# Antibody Mutants Against Quinol Monooxygenase YgiN from Burkholderiaceae

The binder, an antibody Fv with a heavy and a light chain, covers a patch of YgiN made of helix surface and neighboring strand. Greasy side chains sit at its center, with acidic and basic ones around them. Everything below is computed: no experiment informs the structures, and every effect on binding is a prediction.

Target, YgiN: MQAKIAVIGTLRISPQQVRKVIPHLRTLIEASRLHEGCIAYDVAEDCFEPGVIRVSEIWNDRECLESHISHPDVQPWHAALRSFDVLESRYVVLEVSGANVI

Starting binder, heavy and light chains: VH: DVQLQESGPGLVKPSQSLSLTCTVTGYSITSDYHWNWIRQFPGNELEWMGYIDDDGGTDYNPSLKSRISITRDTSKNQFFLQLNPVTTEDTATYYCARRPRGGSLFDYWGQGTLVTVSA VL: DIKMTQSPSLMSASPGEKVTMTCSASSSVYFVYWYQQKPRSSPKPWIYLTDRLESGVPARFSGSGSGTSYSLTISSMEAEDAATYYCQQEFGGLFTFGAGTKLEIK

Backbone model:
């Protein structure tokens, strides 16, 4: 496994909209996991902050991540997201020097 | 070597249609890549307008979606911009540009063609 | 849409001076791309994936940043570097550019 990139994302939406966004997230996750170089693509609700969605991604390299963000398969997610009240969208791209499975 | 060249009328009246052609040489528009239109306003601001991909699929800037159409003629290795209707605010230099399917950088640009929209 | 704000809009530097210009995003972006444009020419790819130089770009150029804050730096200004520089990003299939920083030689 050659994992060079981790992405940690936070999406905050209105708590009452979380159930409505989940089908769109499912479509995004299923498509993203098939993209070249995707090692992990995981999404979860925050246990303690209603409306907060945590995103964790692992990619082989920057080029794979760049290809993913430009991929037509992610367009439906962005289109759907425009219909929700996005209160915060924050993503951090981390370059890692190594990874150990414990 | 890949080259892109814009052509079309330099003057268009308000309420009419703007139509431009990008002629591509040195690479087939059906092989790979997204084929884009980007414009630069008199104040030098750049705006991505949309693309047509190697399969003929299109995507447009939401701000233009009601007015824009991008098509192609694969036998001539050309793609086209139509913007209808236009106003004086559409006066700009229009570029065609290529972008890798899996990338965000516009790697080849045409030299640009100025389109003035005035009565 | 993510707005890209470049600062300053205009700056001058003498030969040999260090130049830094900035590009701020209205929300986090993955990577920033830079273009150099000279008068009567189309934009030229210059820096990609935030900090990688295009082929033929002099080593005095560098890019840096993450999240919402990015910069282009010239370690030692040369006359040929006088140009307008644009930053650009892609998020959600939408490409947006900064308004440019015009760099002049003193």
């Amino acid at each position: 496994m050659q994992a060079k990139i981790a992405v940690i994302g936070t999406l905050r939406i209105s708590p009452q909209q979380v159930r409505k966004v989940i089908p769109h997230l499912r479509t995004l996750i299923e498509a993203s996991r098939l993209h070249e170089g995707c090692i992990a693509y995981d999404v979860a609700e925050d246990c303690f902050e209603p409306g907060v969605i945590r995103v964790s991604e692992i990619w082989n390299d920057r080029e794979c991540l760049e290809s993913h963000i430009s991929h037509p398969d992610v367009q439906p997610w962005h289109a759907a997201l425009r219909s929700f009240d996005v209160l915060e969208s924050r993503y951090v791209v981390l370059e890692v020097s190594g990874a150990n499975v414990i | 070597d890949v080259q892109l060249q814009e052509s079309g009328p330099g003057l268009v009246k308000p309420s009419q249609s703007l139509s431009l052609t990008c002629t591509v040489t040195g690479y087939s528009i059906t092989s790979d890549y997204h084929w884009n239109w980007i414009r630069q306003f008199p104040g030098n601001e750049l705006e991505w307008m949309g693309y047509i991909d190697d399969d003929g699929g299109t995507d447009y800037n939401p701000s233009l979606k009601s007015r824009i159409s991008i098509t192609r003629d694969t036998s001539k290795n050309q793609f086209f911009l139509q913007l209808n209707p236009v106003t004086t605010e559409d006066t700009a230099t229009y570029y065609c540009a290529r972008r890798p399917r899996g990338g965000s950088l516009f790697d080849y640009w045409g030299q640009g063609t100025l389109v003035t929209v005035s009565a | 849409d993510i707005k890209m704000t470049q600062s300053p809009s205009l700056m001058s530097a003498s030969p040999g001076e260090k130049v830094t210009m900035t590009c701020s995003a209205s929300s986090s972006v993955y990577f920033v791309y830079w273009y150099q444009q000279k008068p009567r020419s189309s934009p030229k790819p210059w820096i990609y994936l935030t900090d990688r130089l295009e082929s033929g770009v002099p080593a005095r150029f560098s890019g840096s940043g993450s999240g919402t804050s990015y910069s282009l730096t010239i370690s030692s200004m040369e006359a040929e570097d006088a140009a307008t520089y644009y930053c650009q990003q892609e998020f959600g299939g939408l490409f947006t550019f900064g308004a440019g920083t015009k760099l002049e030689i003193k």

Residues are numbered sequentially along each chain, not by an antibody scheme.

In the starting model, the light chain covers most of the patch. Its Tyr30 lies among target Val7, Leu65, Ile69 and Val93, while Phe31 and Tyr33 meet the helix around Glu66. Light Asp51 forms a salt bridge with target Arg62, and light Arg52 forms one with target Glu63. The heavy chain reaches Glu66 and Ser70 through its third loop, CDR-H3. This design is the first current lead.

## 1. Heavy L105H with light Y33H

Heavy Leu105, in CDR-H3, only grazes target Glu66. Light Tyr33, in CDR-L1, hydrogen-bonds to Glu66 and rests against it. Both become histidine. After L105H and Y33H, the binder is predicted to bind more loosely, and the lead stays. Neither histidine settles into a reliable modelled position. Losing tyrosine's larger aromatic surface may contribute, but the pair cannot be separated.

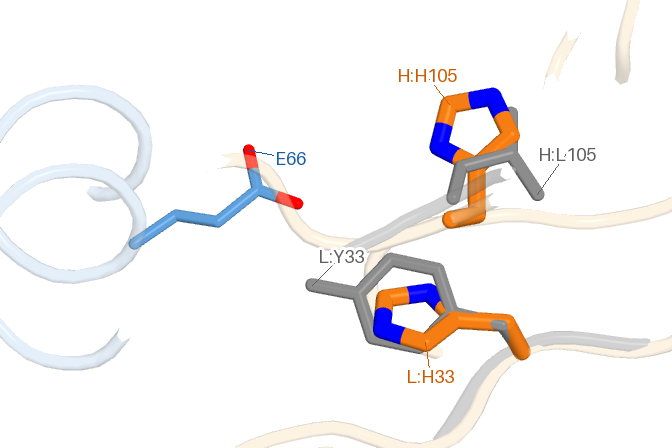
Heavy L105H and light Y33H near target Glu66, with the old side chains gray, the new ones orange and the target blue; the variant is laid onto the earlier design's pose. In every panel, a dashed line is a polar contact in that particular model; a bond that most other predictions lack is treated as absent in the text.

## 2. Light Y30F with light Y33R

Light Tyr30, in CDR-L1, sits against target Val7, Leu65, Ile69 and Val93; light Tyr33 holds Glu66. Phenylalanine replaces the first and arginine the second. The Y30F and Y33R mutant is dropped: it is predicted to bind the target worse. The model places neither new side chain dependably. Arginine's charge could suit Glu66, but it lacks tyrosine's ring, which may matter more. Y30F is not tested alone.

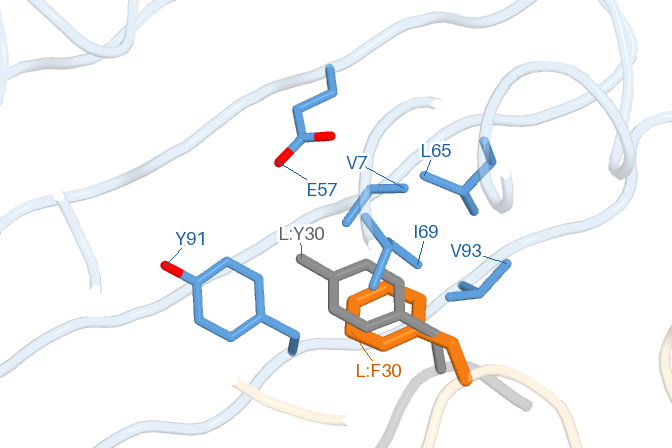
Light Y30F beside target Val7, Glu57, Leu65, Ile69, Tyr91 and Val93.

## 3. Light Y30R

This mutation puts arginine alone at light position 30, where tyrosine meets Val7, Leu65, Ile69 and Val93 of the target. The Y30R mutant is predicted to bind less strongly, so the lead is unchanged. Arginine has no trustworthy modelled placement. The likely reason is polarity: a charged side chain is a poor match for this greasy group.

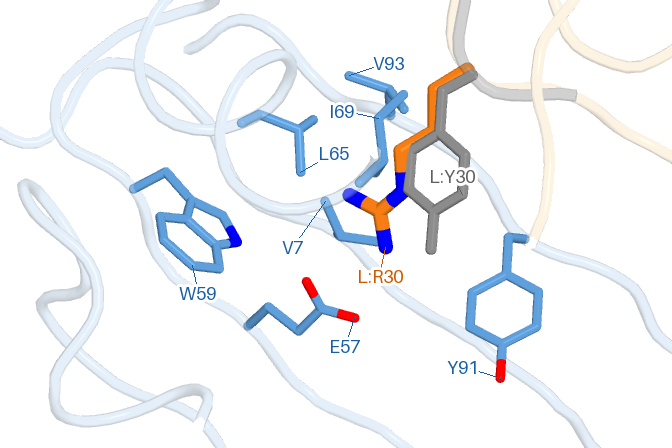
Light Y30R beside target Val7, Glu57, Trp59, Leu65, Ile69, Tyr91 and Val93, with the variant laid onto the earlier design's pose.

## 4. Heavy S104R

Heavy Ser104, in CDR-H3, makes a backbone hydrogen bond to target Glu66 and another hydrogen bond to Ser70. Arginine replaces it. With S104R, binding is predicted to suffer, and the lead stays. The new side chain finds no dependable position. Glu66 might welcome a positive charge, so the long, charged chain is perhaps hard to accommodate here.

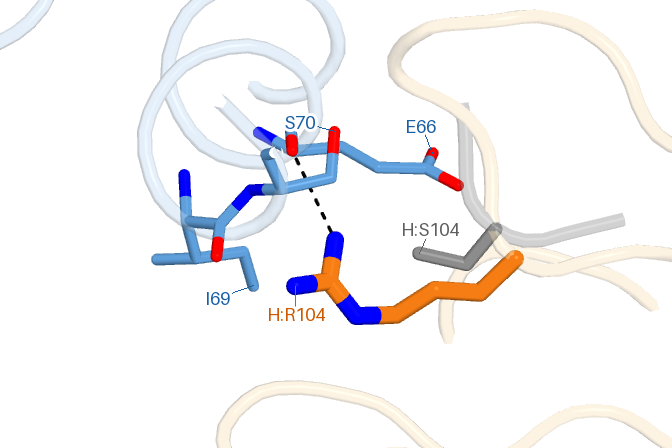
Heavy S104R near target Glu66, Ile69 and Ser70.

## 5. Light G92L

Light Gly92, in CDR-L3, just brushes target Gln75 and His78. Leucine gives this position a greasy side chain. The G92L change is predicted to help binding, and the mutant becomes the current lead. Leu92 now rests against His78 and Leu81, and its backbone hydrogen-bonds to Arg82. Elsewhere, heavy Asp59 gains a salt bridge with Arg82, heavy Arg101 meets Pro72, and the backbone of light Gly93 hydrogen-bonds to His78. Added nonpolar contact with Leu81 probably contributes.

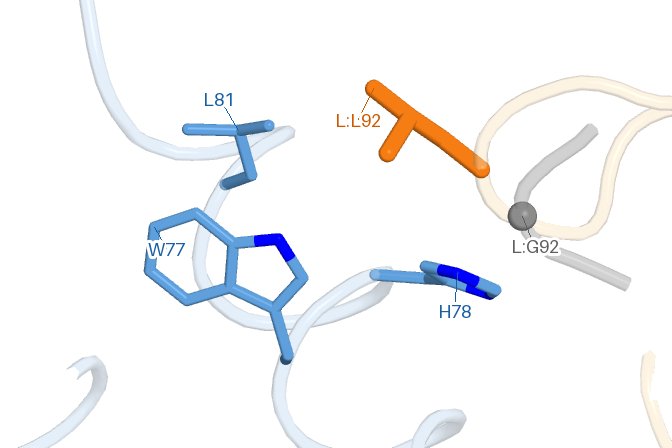
Light G92L near target Trp77, His78 and Leu81.

## 6. Heavy G103P

Heavy Gly103, in CDR-H3, makes a backbone hydrogen bond to target Ser70. Proline takes its place. After G103P, the binder is predicted to bind far more loosely, and the lead is kept. Pro103 has no reliable modelled placement. Proline is stiffer than glycine and lacks its backbone N–H, so the loop may no longer fit as before.

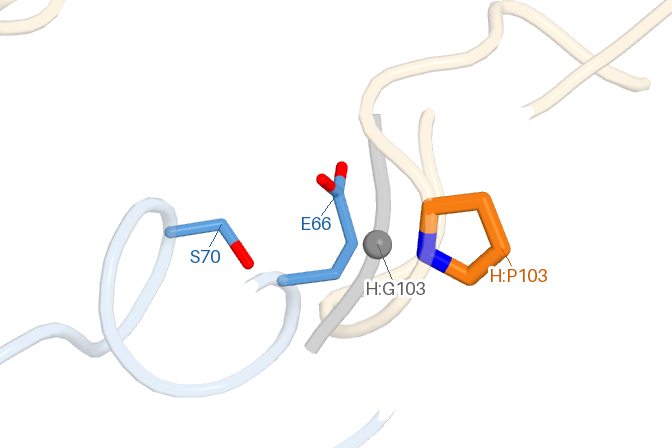
Heavy G103P near target Glu66 and Ser70.

## 7. Heavy S104I with light S28L and light L94V

Heavy Ser104 still hydrogen-bonds to target Glu66 and Ser70. Light Ser28, in CDR-L1, touches Tyr91, and light Leu94, in CDR-L3, comes only marginally near Arg82. They become isoleucine, leucine and valine. The triple mutant is a keeper, predicted to bind the target better, and it is the new current lead.

Ile104 trades the serine's hydrogen bonds for contact with Glu66 and Ile69. Leu28 reaches Val92 as well as Tyr91, while Val94 adds little. Heavy Gly102 gains a backbone hydrogen bond to Ser70, light Phe91 gains contact with Ser89, and light Glu90 loses its hydrogen bond to Ser70. Greasy contact with Ile69 and Val92 may outweigh the lost polar ones, though no single mutation can be credited.

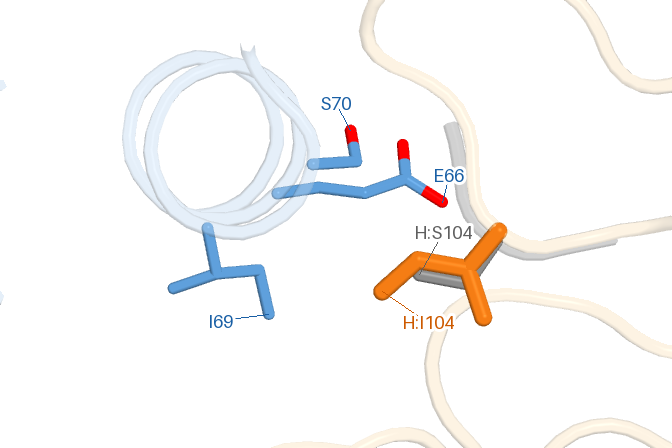
Heavy S104I near target Glu66, Ile69 and Ser70.

## 8. Light D51H with light F91M

Light Asp51, in CDR-L2, forms a salt bridge with target Arg62. Light Phe91, in CDR-L3, lies against Ser89 and Tyr91. Histidine and methionine replace them. The D51H and F91M mutant is predicted to bind far less strongly, leaving the lead in place. Neither replacement is confidently positioned. Histidine lacks aspartate's negative charge, which likely weakens the pairing with Arg62, but the share owed to F91M is unknown.

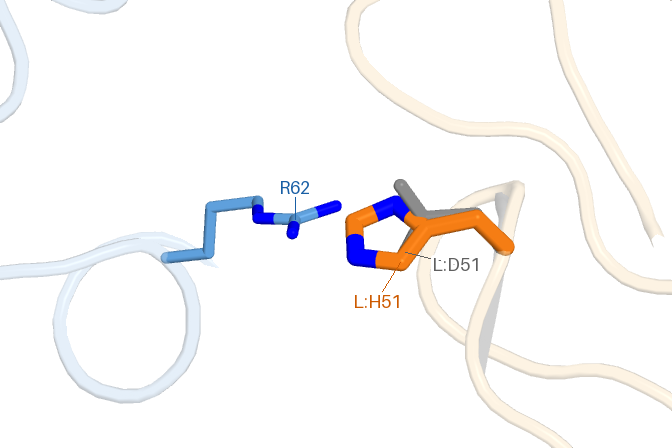
Light D51H near target Arg62, with the variant laid onto the earlier design's pose.

## 9. Heavy G103P, beside Ile104

The proline mutation is now made in the lead carrying heavy Ile104. Heavy Gly103 again offers a backbone hydrogen bond to target Ser70. With G103P, binding is predicted to suffer badly, and the lead stays. Pro103 lacks a dependable position here too. The stiffer backbone remains the likeliest explanation.

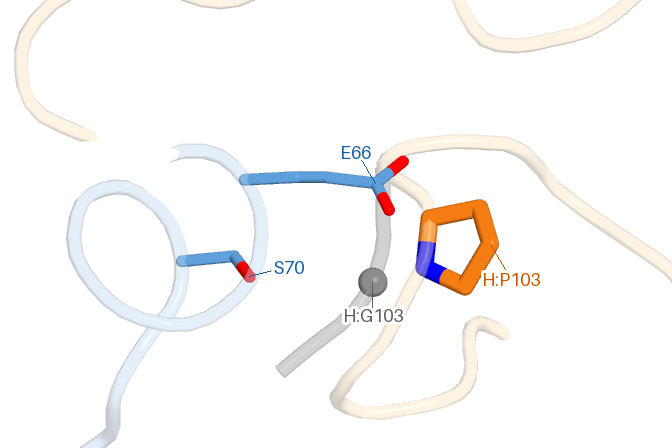
Heavy G103P near target Glu66 and Ser70, with the variant laid onto the earlier design's pose.

## 10. Light E90L

Light Glu90, in CDR-L3, now has only slight contact with target Ile69 and His78. Leucine removes its charge. The E90L change is predicted to help binding, and the mutant becomes the current lead. Leu90 rests against Ser70. An uncharged, greasy side chain probably suits the neighborhood of Ile69 better than an acid with no partner.

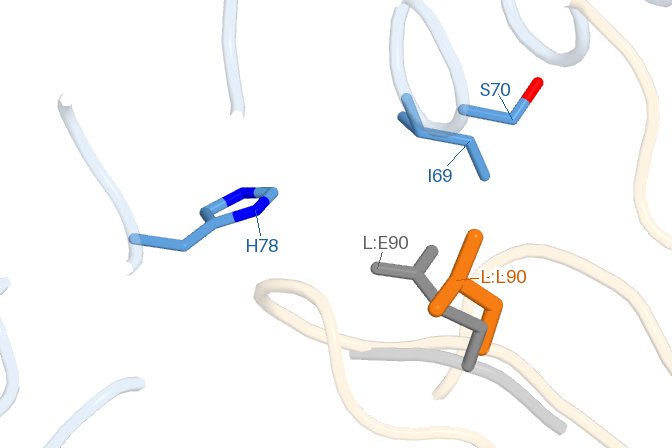
Light E90L near target Ile69, Ser70 and His78.

## 11. Heavy D53S with heavy G102D

Heavy Asp53, in CDR-H2, has no steady contact with the target. Heavy Gly102, in CDR-H3, makes a backbone hydrogen bond to Ser70. They become serine and aspartate. After D53S and G102D, the binder is predicted to bind tighter, and this mutant is the new current lead. Ser53 still touches nothing steadily. Asp102 keeps the backbone hydrogen bond and adds contact with Ser67 and His71, a polar setting that may suit an acid. The two mutations are not separated.

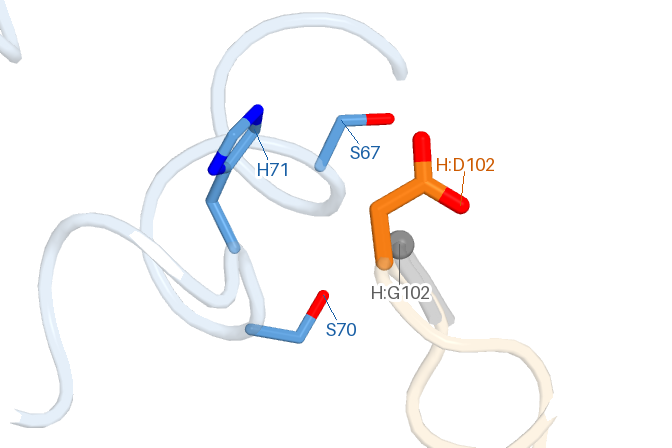
Heavy G102D near target Ser67, Ser70 and His71.

## 12. Heavy G103P with light E54V and light F95Y

Heavy Gly103 holds target Ser70 through its backbone. Light Glu54, in CDR-L2, and light Phe95, in CDR-L3, have no steady target contact. Proline, valine and tyrosine go in. The triple mutant is dropped, as it is predicted to bind the target worse.

Pro103 merely skims Glu66. The backbones of heavy Arg101 and Ile104 gain hydrogen bonds to Ser70 and Glu66, but Asp102 loses its backbone bond to Ser70 and its contact with Ser67, and light Leu49 loses contact with Arg62. The rearranged loop may cost more than it gains; the mutations' shares are unresolved.

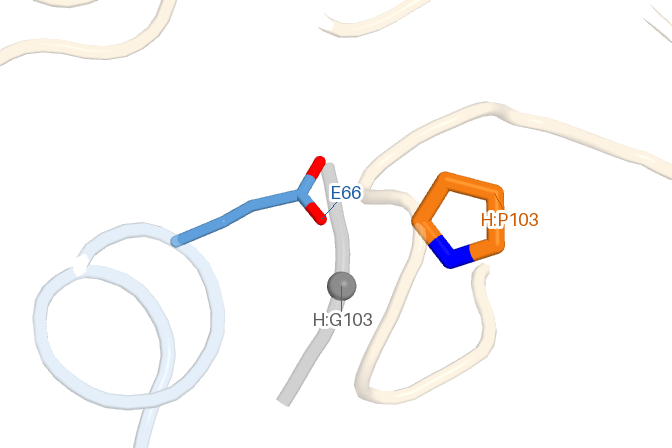
Heavy G103P near target Glu66, with the old binder laid onto the new pose.

## 13. Heavy G103P with light E54V

This mutant pairs proline at heavy 103, where glycine bonds to target Ser70, with valine at light 54, where glutamate has no steady contact. It is predicted to bind less strongly, and the lead stays. Pro103 has little contact beyond Glu66. Heavy Arg101 now meets Ser70 and His71 but leaves Pro72; Asp102 loses its backbone bond to Ser70, and light Leu49 its contact with Arg62. These losses may outweigh the new polar contacts.

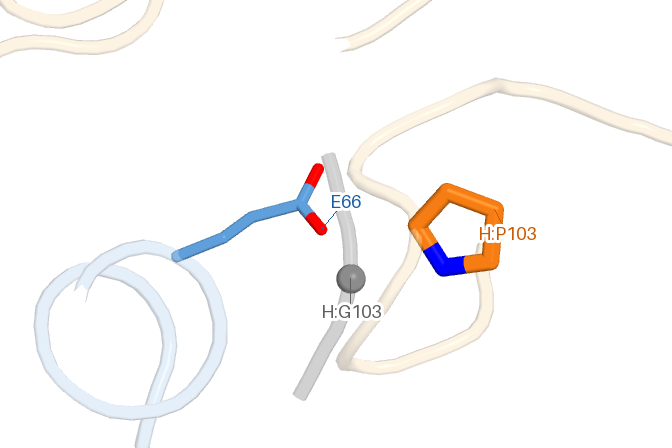
Heavy G103P near target Glu66, with the old binder laid onto the new pose.

## 14. Heavy G103P, beside Asp102

Here proline alone replaces heavy Gly103, and with it the residue whose backbone bonds to target Ser70. With G103P, binding is predicted to suffer, and the lead is retained. Pro103 makes only faint contact with Glu66. Arg101 and Ile104 gain backbone hydrogen bonds to Ser70 and Glu66, and Asp102 gains a hydrogen bond to Ser67 while losing its backbone bond to Ser70. The contacts alone do not explain the loss; proline's stiffness may.

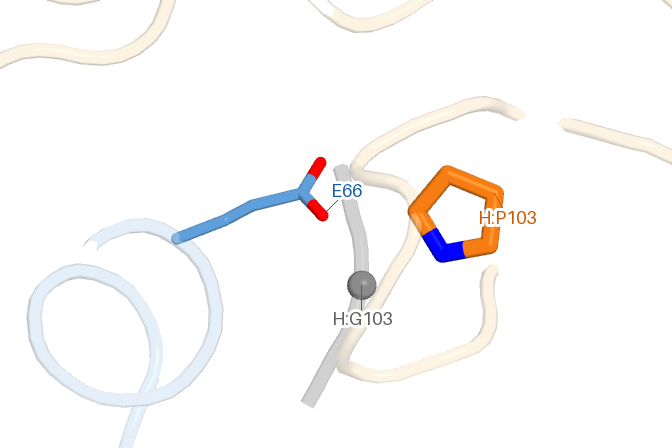
Heavy G103P near target Glu66, with the old binder laid onto the new pose.

## 15. Heavy S31I with heavy G103P

Heavy Ser31, in CDR-H1, has no steady target contact; heavy Gly103 bonds to Ser70. Isoleucine and proline replace them. The S31I and G103P change is predicted to hurt binding badly, so the lead stays. Ile31 still finds no steady contact, and Pro103 scarcely meets Glu66. Arg101 gains contacts with Ser70 and His71, while Asp102 loses its backbone bond to Ser70. Proline's stiffness may again contribute, but any added harm from S31I is unexplained.

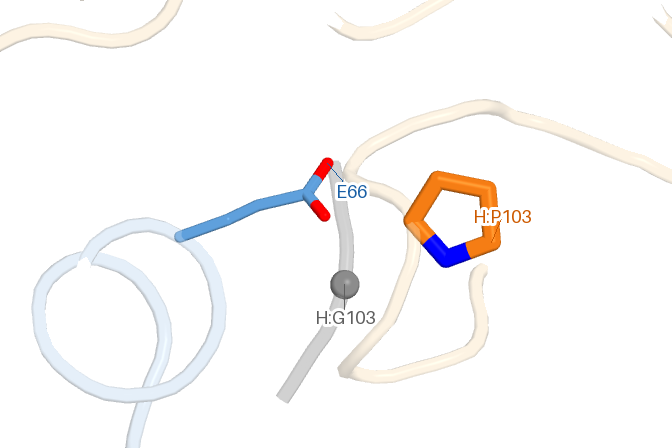
Heavy G103P near target Glu66, with the old binder laid onto the new pose.

## 16. Heavy P100K

Heavy Pro100, in CDR-H3, has no steady contact with the target. Lysine replaces it. After P100K, the binder is predicted to bind about as before, and the lead is not replaced. Lys100 also lacks a steady contact, although neighboring Asp102 gains a hydrogen bond to Ser67. A side chain away from the target probably has little influence.

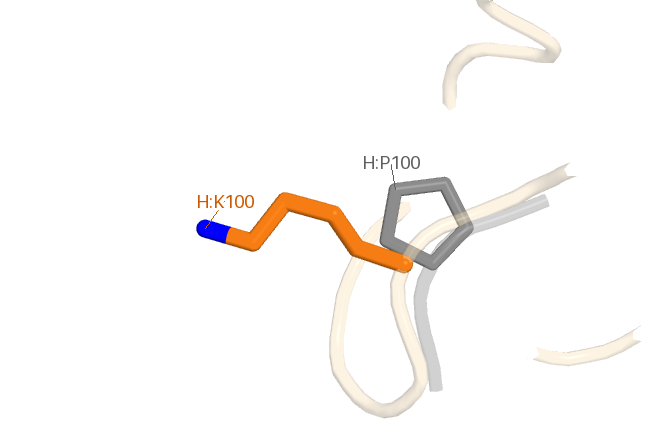
Heavy P100K, with no target residue close enough to be drawn.

## The overall best design

The best design is the mutant from section 11. It carries heavy D53S, G102D and S104I, and light S28L, E90L, G92L and L94V. It is predicted to bind far better than the starting binder, and its interface is modelled with confidence.

Final binder, heavy and light chains: VH: DVQLQESGPGLVKPSQSLSLTCTVTGYSITSDYHWNWIRQFPGNELEWMGYISDDGGTDYNPSLKSRISITRDTSKNQFFLQLNPVTTEDTATYYCARRPRDGILFDYWGQGTLVTVSA VL: DIKMTQSPSLMSASPGEKVTMTCSASSLVYFVYWYQQKPRSSPKPWIYLTDRLESGVPARFSGSGSGTSYSLTISSMEAEDAATYYCQQLFLGVFTFGAGTKLEIK

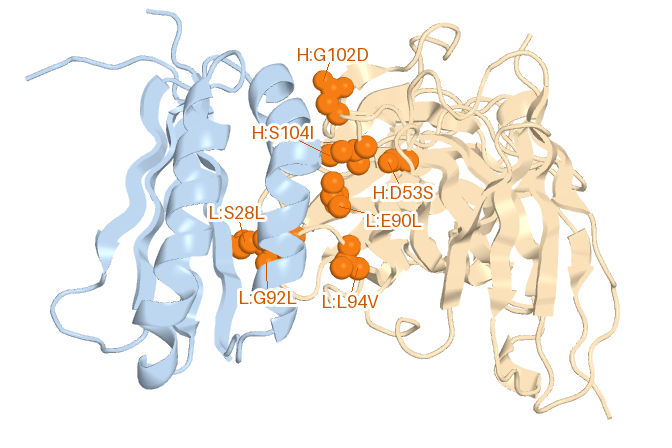
The whole final complex, with the target pale blue, the binder pale orange and the side chains that differ from the start shown as orange spheres.

## What this target wants from a binder

The predictions favor a light chain that matches greasy surface with greasy side chains. Tyrosine at light 30 suits Leu65, Ile69 and Val93, and arginine there is disfavored. Leucine is favored at light 92, against His78 and Leu81, and at light 90, beside Ser70. Leucine at light 28 and isoleucine at heavy 104 also appear in the best design, but they arrive together, so their separate value is uncertain. Arginine at heavy 104 is disfavored.

Charges need partners. Light Asp51 faces target Arg62, light Arg52 faces Glu63, and heavy Asp59 faces Arg82. Replacing Asp51 looks risky, though it is tested only alongside F91M. Keeping tyrosine at light 33, against Glu66, is also the safer choice, since both replacements come in losing pairs.

In CDR-H3, glycine at heavy 103 is the clearest requirement: proline is predicted to weaken binding in every lead where it is tried, including when it is the only change. Aspartate at heavy 102 looks useful near Ser67 and His71, with the caveat that it arrives with D53S. Heavy 100, away from the target, tolerates lysine without clear gain. The changes to avoid are a stiffened loop at heavy 103, a charge in the greasy center, and the loss of a charge that already has its partner.